Engineer: The target is the crossover junction endodeoxyribonuclease RuvC from the Patescibacteria group, possibly a single domain of it: MYQTTRVLAIDPGFGRCGVAILNRENNTDTLVYSSCVVTRSSDSFPARLKTVTDAVTELADRFSPSLIALERLYLSTNQKTAMQVAEVRGALISLAVNRGIPMVEYTPLQVKIAITGYGKSGKREVARMISLLVSLPPKKGRLDDEYDAIAIALTALASYRLK

The starting minibinder is: MKEYKIKITLTVKKKKDQEGEPVYVARVIFEPADPDDEDIPYRKRYAFSDDLKEVIKKGLKNIKDLIDEFEEELKQ

Predicted complex (target, then binder):
Amino acid sequence: MYQTTRVLAIDPGFGRCGVAILNRENNTDTLVYSSCVVTRSSDSFPARLKTVTDAVTELADRFSPSLIALERLYLSTNQKTAMQVAEVRGALISLAVNRGIPMVEYTPLQVKIAITGYGKSGKREVARMISLLVSLPPKKGRLDDEYDAIAIALTALASYRLK
Amino acid sequence: MKEYKIKITLTVKKKKDQEGEPVYVARVIFEPADPDDEDIPYRKRYAFSDDLKEVIKKGLKNIKDLIDEFEEELKQ
Repeated sequence: MYQTTRVLAIDPGFGRCGVAILNRENNTDTLVYSSCVVTRSSDSFPARLKTVTDAVTELADRFSPSLIALERLYLSTNQKTAMQVAEVRGALISLAVNRGIPMVEYTPLQVKIAITGYGKSGKREVARMISLLVSLPPKKGRLDDEYDAIAIALTALASYRLK
Repeated sequence: MKEYKIKITLTVKKKKDQEGEPVYVARVIFEPADPDDEDIPYRKRYAFSDDLKEVIKKGLKNIKDLIDEFEEELKQ
């Protein structure tokens, strides 16, 4: 009998950080929570970082995930943005380690393959597949970052097994 | 290592997307036949298509890919 696995997935970002919590029970994945942490560009970077880490801490305390999943960083944009994302990722990794929560990372390619079976899938194909795989409550203006976090969670539940 | 007992399940469901259009979703689960067997990983992979034959082919490709990945893990 498989144990319930609850994953907290994070699409790390500087201005927007997607978060999702999914359960796997008996090979069925269900959405527990998803949102996007948005920070103000007028705030200092340390303040924005604290906003993200506080939000993730609150979710970890509230939902007690047994696994944290992150998207692995690949540099394909300007260096300033990439460095800020790397700093956010570092803080989140430290948070997971300090809490004794196992952490896994996935590349964007791994996520696309897990969700759609095809590594060159576009954003619309991934979003379409998410809606087919989990029940999404109706929501106006759900951000792409939120969908990305759900996709990361689904990927983790598709490959990770707690002992 | 003497025996690998693996359970592979391909499930195809006809669903409707956000716009109400029909689509087939294939789910492959690769898992140990014995839940306590730690030598065999648990893996799940999806595919979709508007065509039933195509989605089954994608599911079979996913199975092949997962078997290849398992073989690579055994070479450790």

Analyst: All structures and binding effects here are model predictions, with no experiment behind them.

Engineer: The first round puts phenylalanine in place of the binder's loop residue Gln18, and glutamate in place of Lys44 in its third strand. What happens?

Analyst: Computed binding goes up, and this design becomes the reference. Phe18 keeps glutamine's contact with the target's Ser131 and also lies against Arg128. Lys44 pairs with the target's Asp29 and hydrogen-bonds to the backbone of Asn27, whereas Glu44 forms salt bridges with Arg24 and Arg161. Both make a backbone hydrogen bond to the target's Ala158. An acid plausibly suits those arginines, but this round cannot divide the credit.

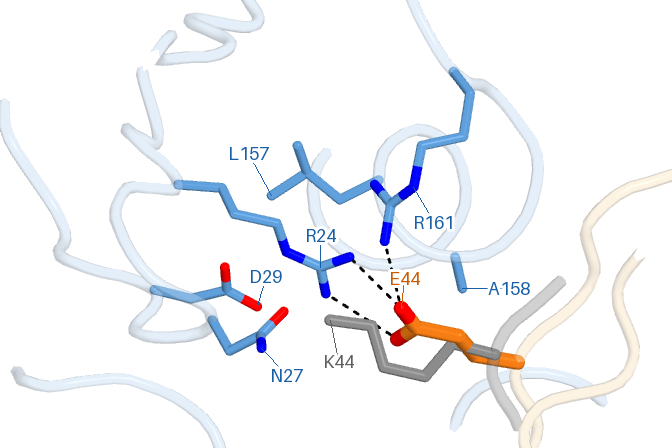
Glutamate in place of Lys44 near the target's Arg24, Asp29 and Arg161, with the old side chain gray, the new one orange and target residues blue. Here and below, any dashes link polar atoms that lie close in one sampled model; the text follows the consensus of the predictions, so the two can differ.

Engineer: What about alanine in place of Pro22, in the binder's second strand?

Analyst: The prediction hardly moves, so Pro22 stays. Neither residue makes lasting contact with the target.

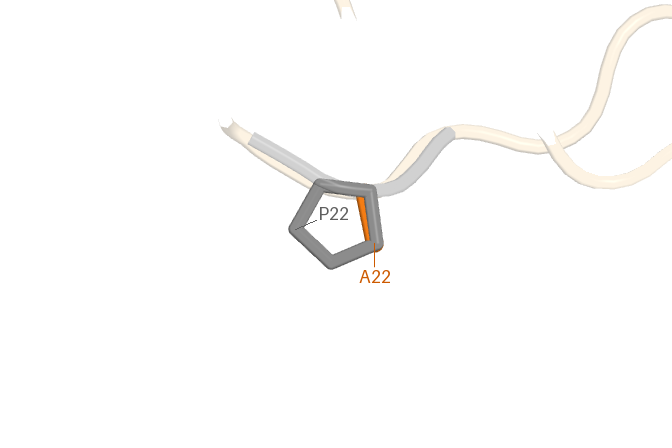
Alanine in place of Pro22, with no target residue near enough to show.

Engineer: And glutamate in place of the binder's loop residue Tyr42, with aspartate in place of Glu44?

Analyst: That pair comes out behind in the prediction and is dropped. Tyr42 rests against the target's Ala158 and Arg161 and hydrogen-bonds to the latter, while Glu42 merely touches Arg161. The shorter Asp44 keeps the salt bridge to the target's Arg24 but loses the one to Arg161. Either edit could be responsible.

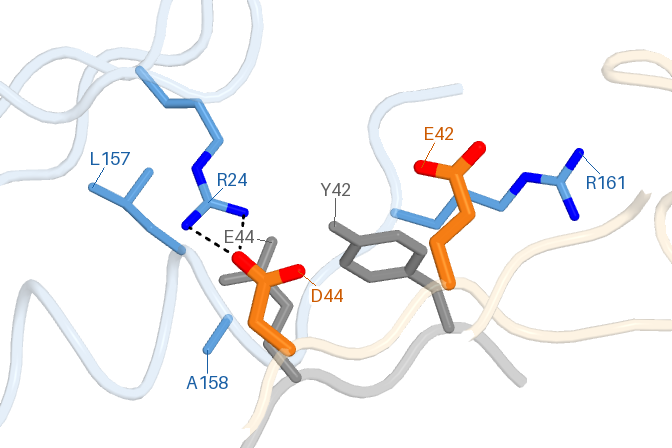
Glutamate in place of Tyr42 and aspartate in place of Glu44, with the target's Arg24, Ala158 and Arg161.

Engineer: How does histidine fare in place of Val23, in the binder's second strand?

Analyst: It is predicted to boost binding and joins the reference. Both side chains lie against the target's Leu132, so the direct contact explains little. Elsewhere, the binder's Glu19 gains a salt bridge to Arg128, and its Tyr46 gains contact with Ile115 and Met129 while losing a backbone hydrogen bond to Ala114. The ring may help by shifting how the binder sits.

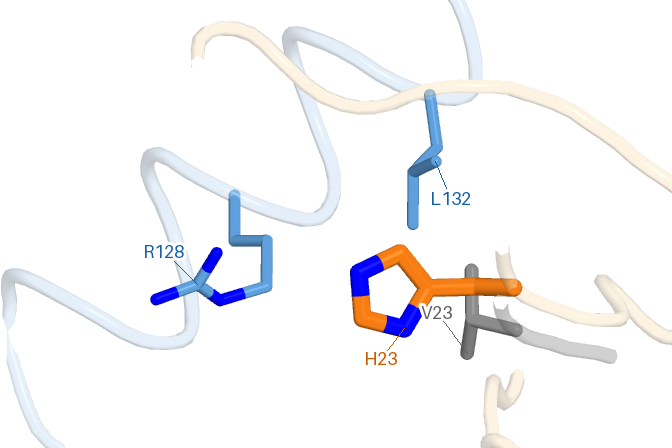
Histidine in place of Val23, beside the target's Arg128 and Leu132.

Engineer: Next is glutamine in place of Lys15 in the binder's first strand, together with aspartate in place of Glu44.

Analyst: Computed binding goes down, and neither edit is kept. Lys15 leans on the target's Leu132 and hydrogen-bonds to its backbone, but Gln15 only grazes it. Asp44 preserves the links to the target's Arg24 and Ala158, though the binder's Tyr42 slips off Ala158. With aspartate again accompanied by another edit, its own effect remains uncertain.

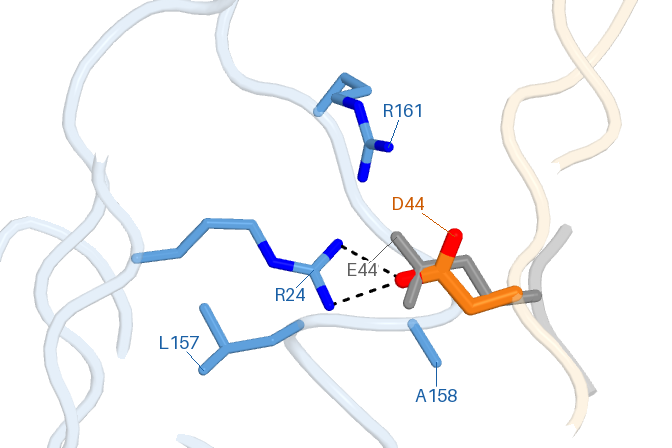
Aspartate in place of Glu44, with the target's Arg24, Ala158 and Arg161.

Engineer: What does tyrosine do in place of Lys16, also in the first strand?

Analyst: Predicted binding is about the same, and the reference stands. Either side chain just brushes the target's Ser131 and Leu132, so the ring finds little surface to cover.

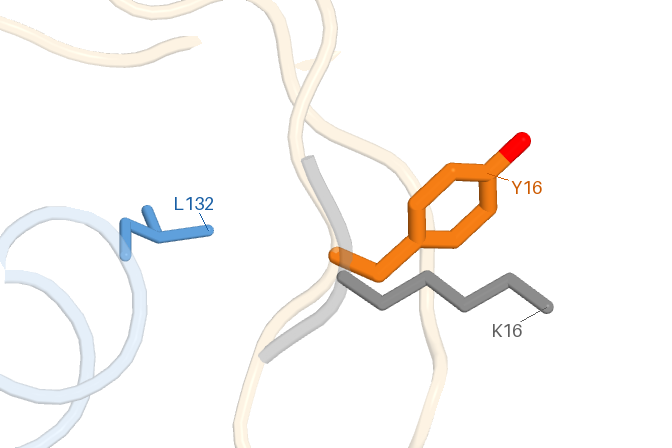
Tyrosine in place of Lys16, near the target's Leu132.

Engineer: And isoleucine in place of the binder's Tyr42?

Analyst: This is predicted to diminish binding, so tyrosine stays. Isoleucine still touches the target's Arg161 but loses the hydrogen bond to it and the contact with Ala158, just as glutamate does. Tyrosine's long, hydroxyl-tipped ring probably spans a gap that neither replacement can.

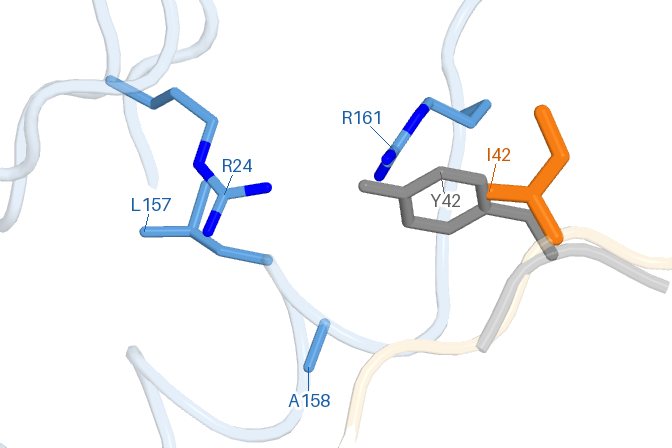
Isoleucine in place of Tyr42, with the target's Ala158 and Arg161.

Engineer: Suppose the binder goes back to lysine in place of Glu44.

Analyst: The reversal comes out behind in the prediction, and Glu44 remains. Lysine recovers the salt bridge to the target's Asp29 and gives up the one to Arg24, with the Ala158 backbone bond intact. This isolates one edit from the first round and suggests that Arg24 is the more valuable partner.

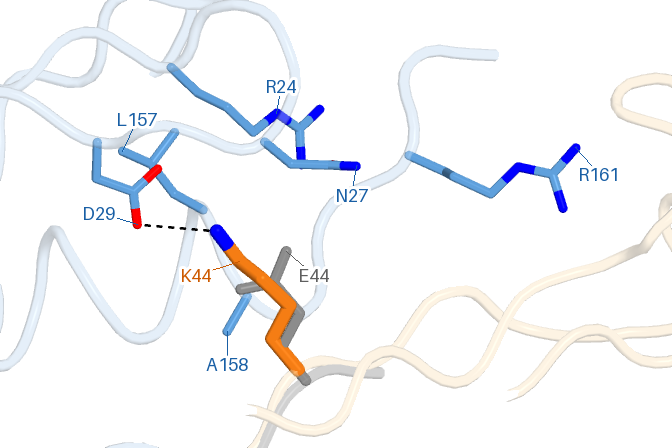
Lysine in place of Glu44, among the target's Arg24, Asp29 and Ala158.

Engineer: Now the binder's third strand takes tyrosine in place of Arg45 and glutamate in place of Ala47.

Analyst: Computed binding goes down sharply, and both are discarded. Arg45 lies along the target's Ile113 and Gly117, whereas Tyr45 only skims Ile113 and Ala114. Glu47, like alanine, hardly reaches Thr116 and Met129 on the target, and its charge finds no partner. Between the edits, the binder's Tyr46 gains a hydrogen bond to Arg24 but loses Ile115. The strand may sit less well, though neither edit can be singled out.

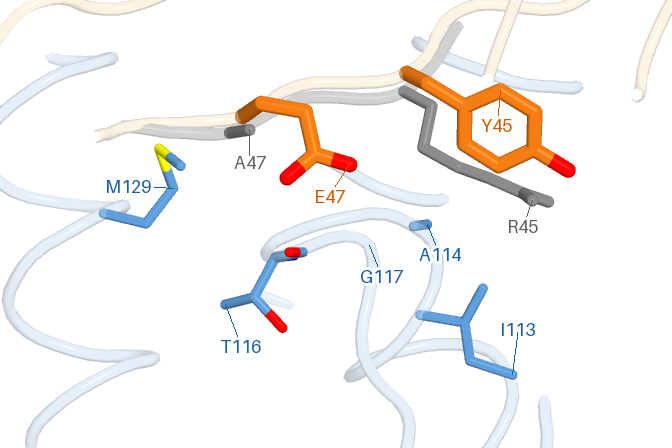
Tyrosine in place of Arg45 and glutamate in place of Ala47, with the target's Ile113, Ala114, Thr116, Gly117 and Met129.

Engineer: What about isoleucine in place of Arg27, in the binder's second strand?

Analyst: Isoleucine comes out ahead in the prediction and is carried into the reference. Arg27 holds a positive charge close to the target's Arg24. Ile27 removes that pairing and meets the target's Leu133, while the binder's Tyr46 settles against Ala114 and Ala158. Less repulsion and better hydrophobic packing likely outweigh the losses, which include the hydrogen bond from the binder's Lys15 to Leu132.

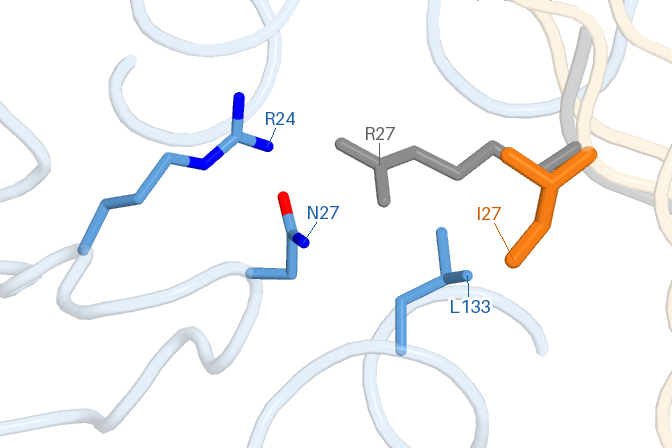
Isoleucine in place of Arg27, with the target's Arg24, Asn27 and Leu133.

Engineer: And leucine in place of Tyr46, in the binder's third strand?

Analyst: The model predicts a large drop in binding, so Tyr46 is retained. Its ring nestles among the target's helical residues Ala114, Ile115, Met129, Leu133 and Ala158. Leucine reaches neither alanine, and the binder's Ile27 loses Leu133 too. Being hydrophobic is apparently not enough, since this hollow seems to need the ring's size.

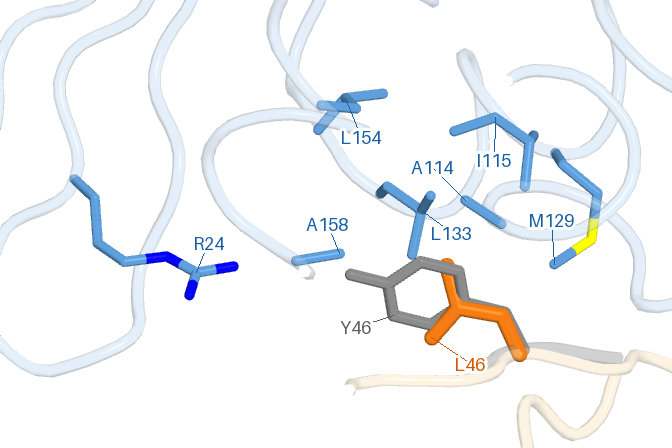
Leucine in place of Tyr46, surrounded by the target's Ala114, Ile115, Met129, Leu133 and Ala158.

Engineer: How about arginine in place of the binder's Glu44?

Analyst: Computed binding goes down, and glutamate stays. Arg44 hydrogen-bonds to the target's Asn27 and keeps the Ala158 backbone bond, but it turns the salt bridge with Arg24 into a meeting of like charges. The binder's Ile27 and Tyr46 also lose packing. Together with the lysine result, this suggests a positive charge is a poor fit.

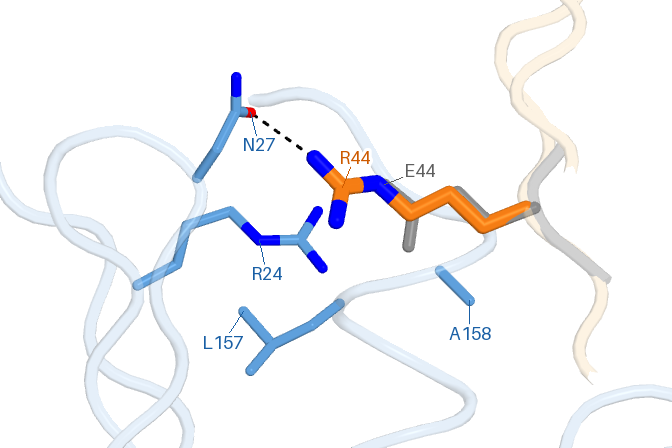
Arginine in place of Glu44, with the target's Arg24, Asn27 and Ala158.

Engineer: What happens with glutamate in place of Asp17, in the binder's first strand?

Analyst: It falls far behind in the prediction and is dropped. Asp17 forms a salt bridge with the target's Arg128 and also touches Leu132, while Glu17 holds no consistent contact. The binder's Phe18 loses its contact with Ala127 and its backbone hydrogen bond to Ser131. The charge is unchanged, so the extra methylene probably spoils the geometry.

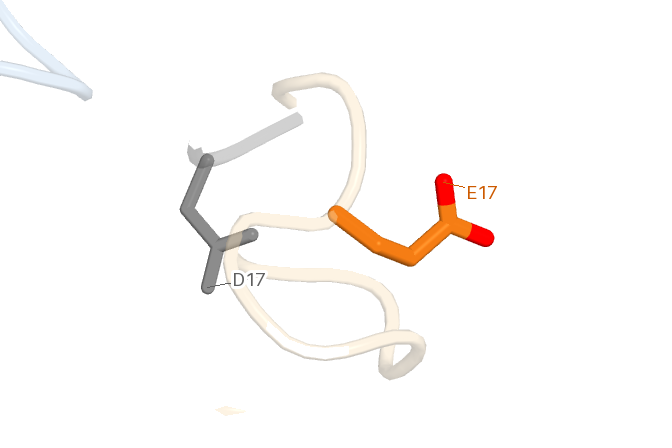
Glutamate in place of Asp17, with the old binder overlaid on the new pose and no target residue near enough to show.

Engineer: And valine in place of Arg43, in the binder's third strand?

Analyst: Computed binding holds roughly level, and the reference is unchanged. Arginine only grazes the target's Ala158 and Ser159, and valine grazes Ala158, so little seems to be at stake.

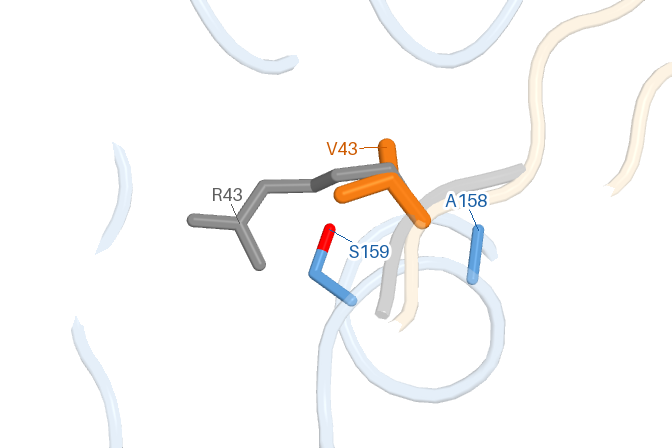
Valine in place of Arg43, near the target's Ala158 and Ser159.

Engineer: What about leucine in place of the binder's Asp17?

Analyst: It is predicted to diminish binding greatly, so Asp17 stays. Leucine touches the target's Arg128, Ser131 and Leu132 but cannot form the salt bridge. The binder's Phe18 again loses Ala127 and the Ser131 bond, and now Arg128 as well. Taken with glutamate, this implies that both charge and short length matter, perhaps for positioning the adjoining loop.

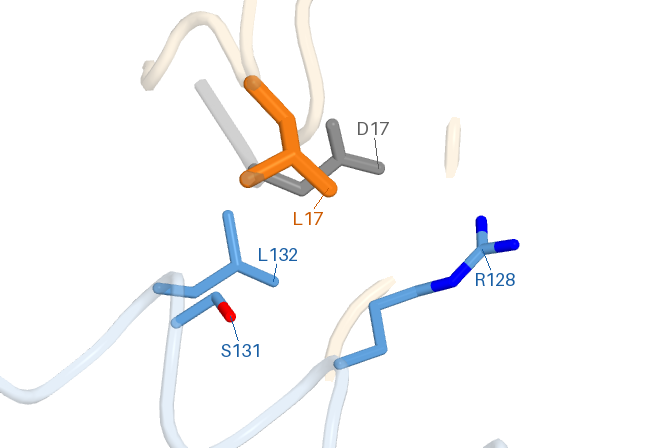
Leucine in place of Asp17, with the target's Arg128, Ser131 and Leu132.

Engineer: How does asparagine do in place of the binder's Lys15?

Analyst: There is no clear change in predicted binding, and lysine is kept. Asparagine exchanges packing against the target's Leu132 for a hydrogen bond to its backbone, apparently an even trade.

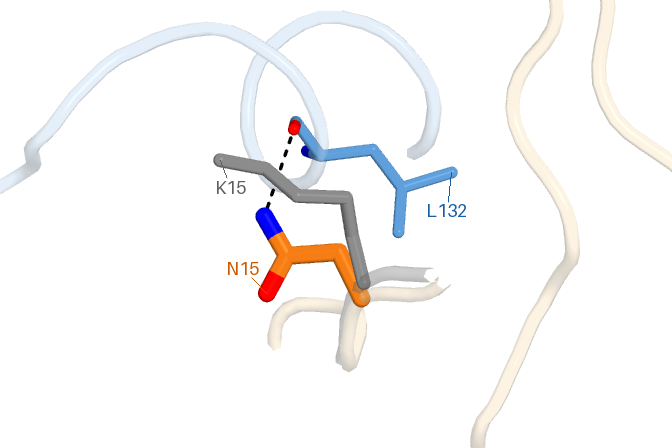
Asparagine in place of Lys15, beside the target's Leu132.

Engineer: And tyrosine in place of Glu38, in a binder loop?

Analyst: The two come out about even in the prediction, so Glu38 remains. A salt bridge with the target's Lys163 gives way to ring contact with Arg161. These may offset each other, or neither may count for much.

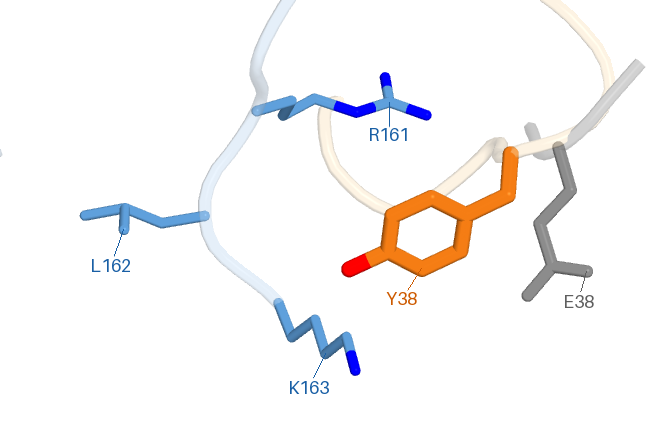
Tyrosine in place of Glu38, with the target's Arg161, Leu162 and Lys163.

Engineer: What does phenylalanine do in place of the binder's Arg45?

Analyst: Computed binding goes down, and the edit is set aside. Arginine lies against the target's Ile113, but phenylalanine finds no stable contact, and the binder's Tyr46 loses Ala114. Tyrosine also makes little contact here, so a flexible chain may follow this surface better than a rigid ring.

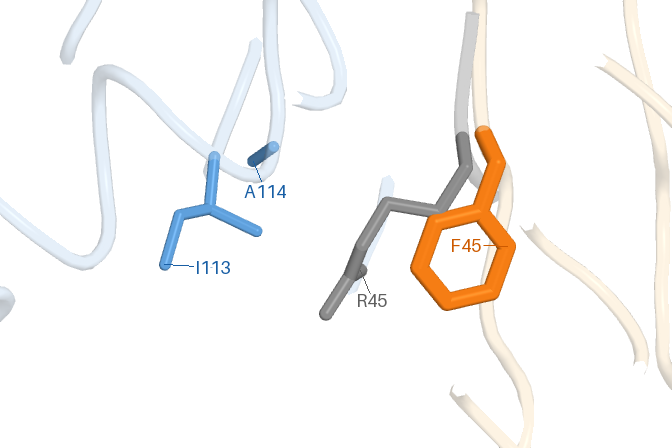
Phenylalanine in place of Arg45, near the target's Ile113 and Ala114.

Engineer: And glutamine in place of Glu31, in the binder's second strand?

Analyst: Predicted binding is essentially unchanged, and Glu31 stays. Glutamine loses the salt bridge to the target's Arg161 and gains nothing, which suggests that this bridge contributes little.

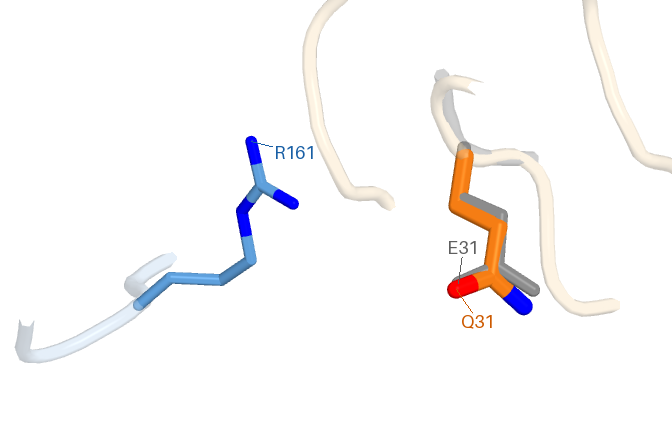
Glutamine in place of Glu31, near the target's Arg161.

Engineer: Which design is best overall?

Analyst: The current reference, carrying Phe18, His23, Ile27 and Glu44, comes out far ahead of the start in the prediction, with a confidently modelled interface. Its sequence is: MKEYKIKITLTVKKKKDFEGEPHYVAIVIFEPADPDDEDIPYRERYAFSDDLKEVIKKGLKNIKDLIDEFEEELKQ

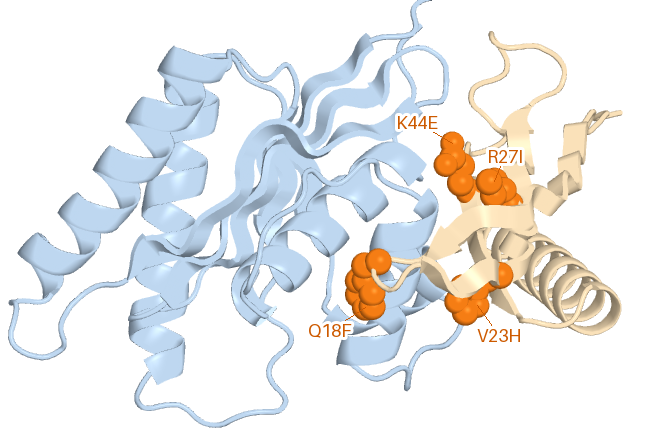
The whole final complex, with the target pale blue, the binder pale orange and side chains that differ from the start as orange spheres.

Engineer: So what does this target want from a binder?

Analyst: The predictions favor a large ring at binder position 46, where tyrosine fills the hydrophobic hollow around the target's Ile115, Met129 and Leu133, with isoleucine at 27 alongside. They favor aspartate specifically at 17, facing the target's Arg128, and glutamate at 44, facing Arg24. The binder's Tyr42, Arg45 and His23 each beat the alternatives tried, meeting the target's Arg161, Ile113 and Leu132 respectively. Its Phe18 and Phe48 cover the helix bearing Arg128, though neither is tested alone.

Binder positions 16, 22, 31, 38 and 43 tolerate the edits tried, as does 15 with asparagine. What the predictions disfavor is positive charge near the target's Arg24 and, on the binder, a smaller side chain at 42 or 46, a ring at 45, and a longer or uncharged residue at 17.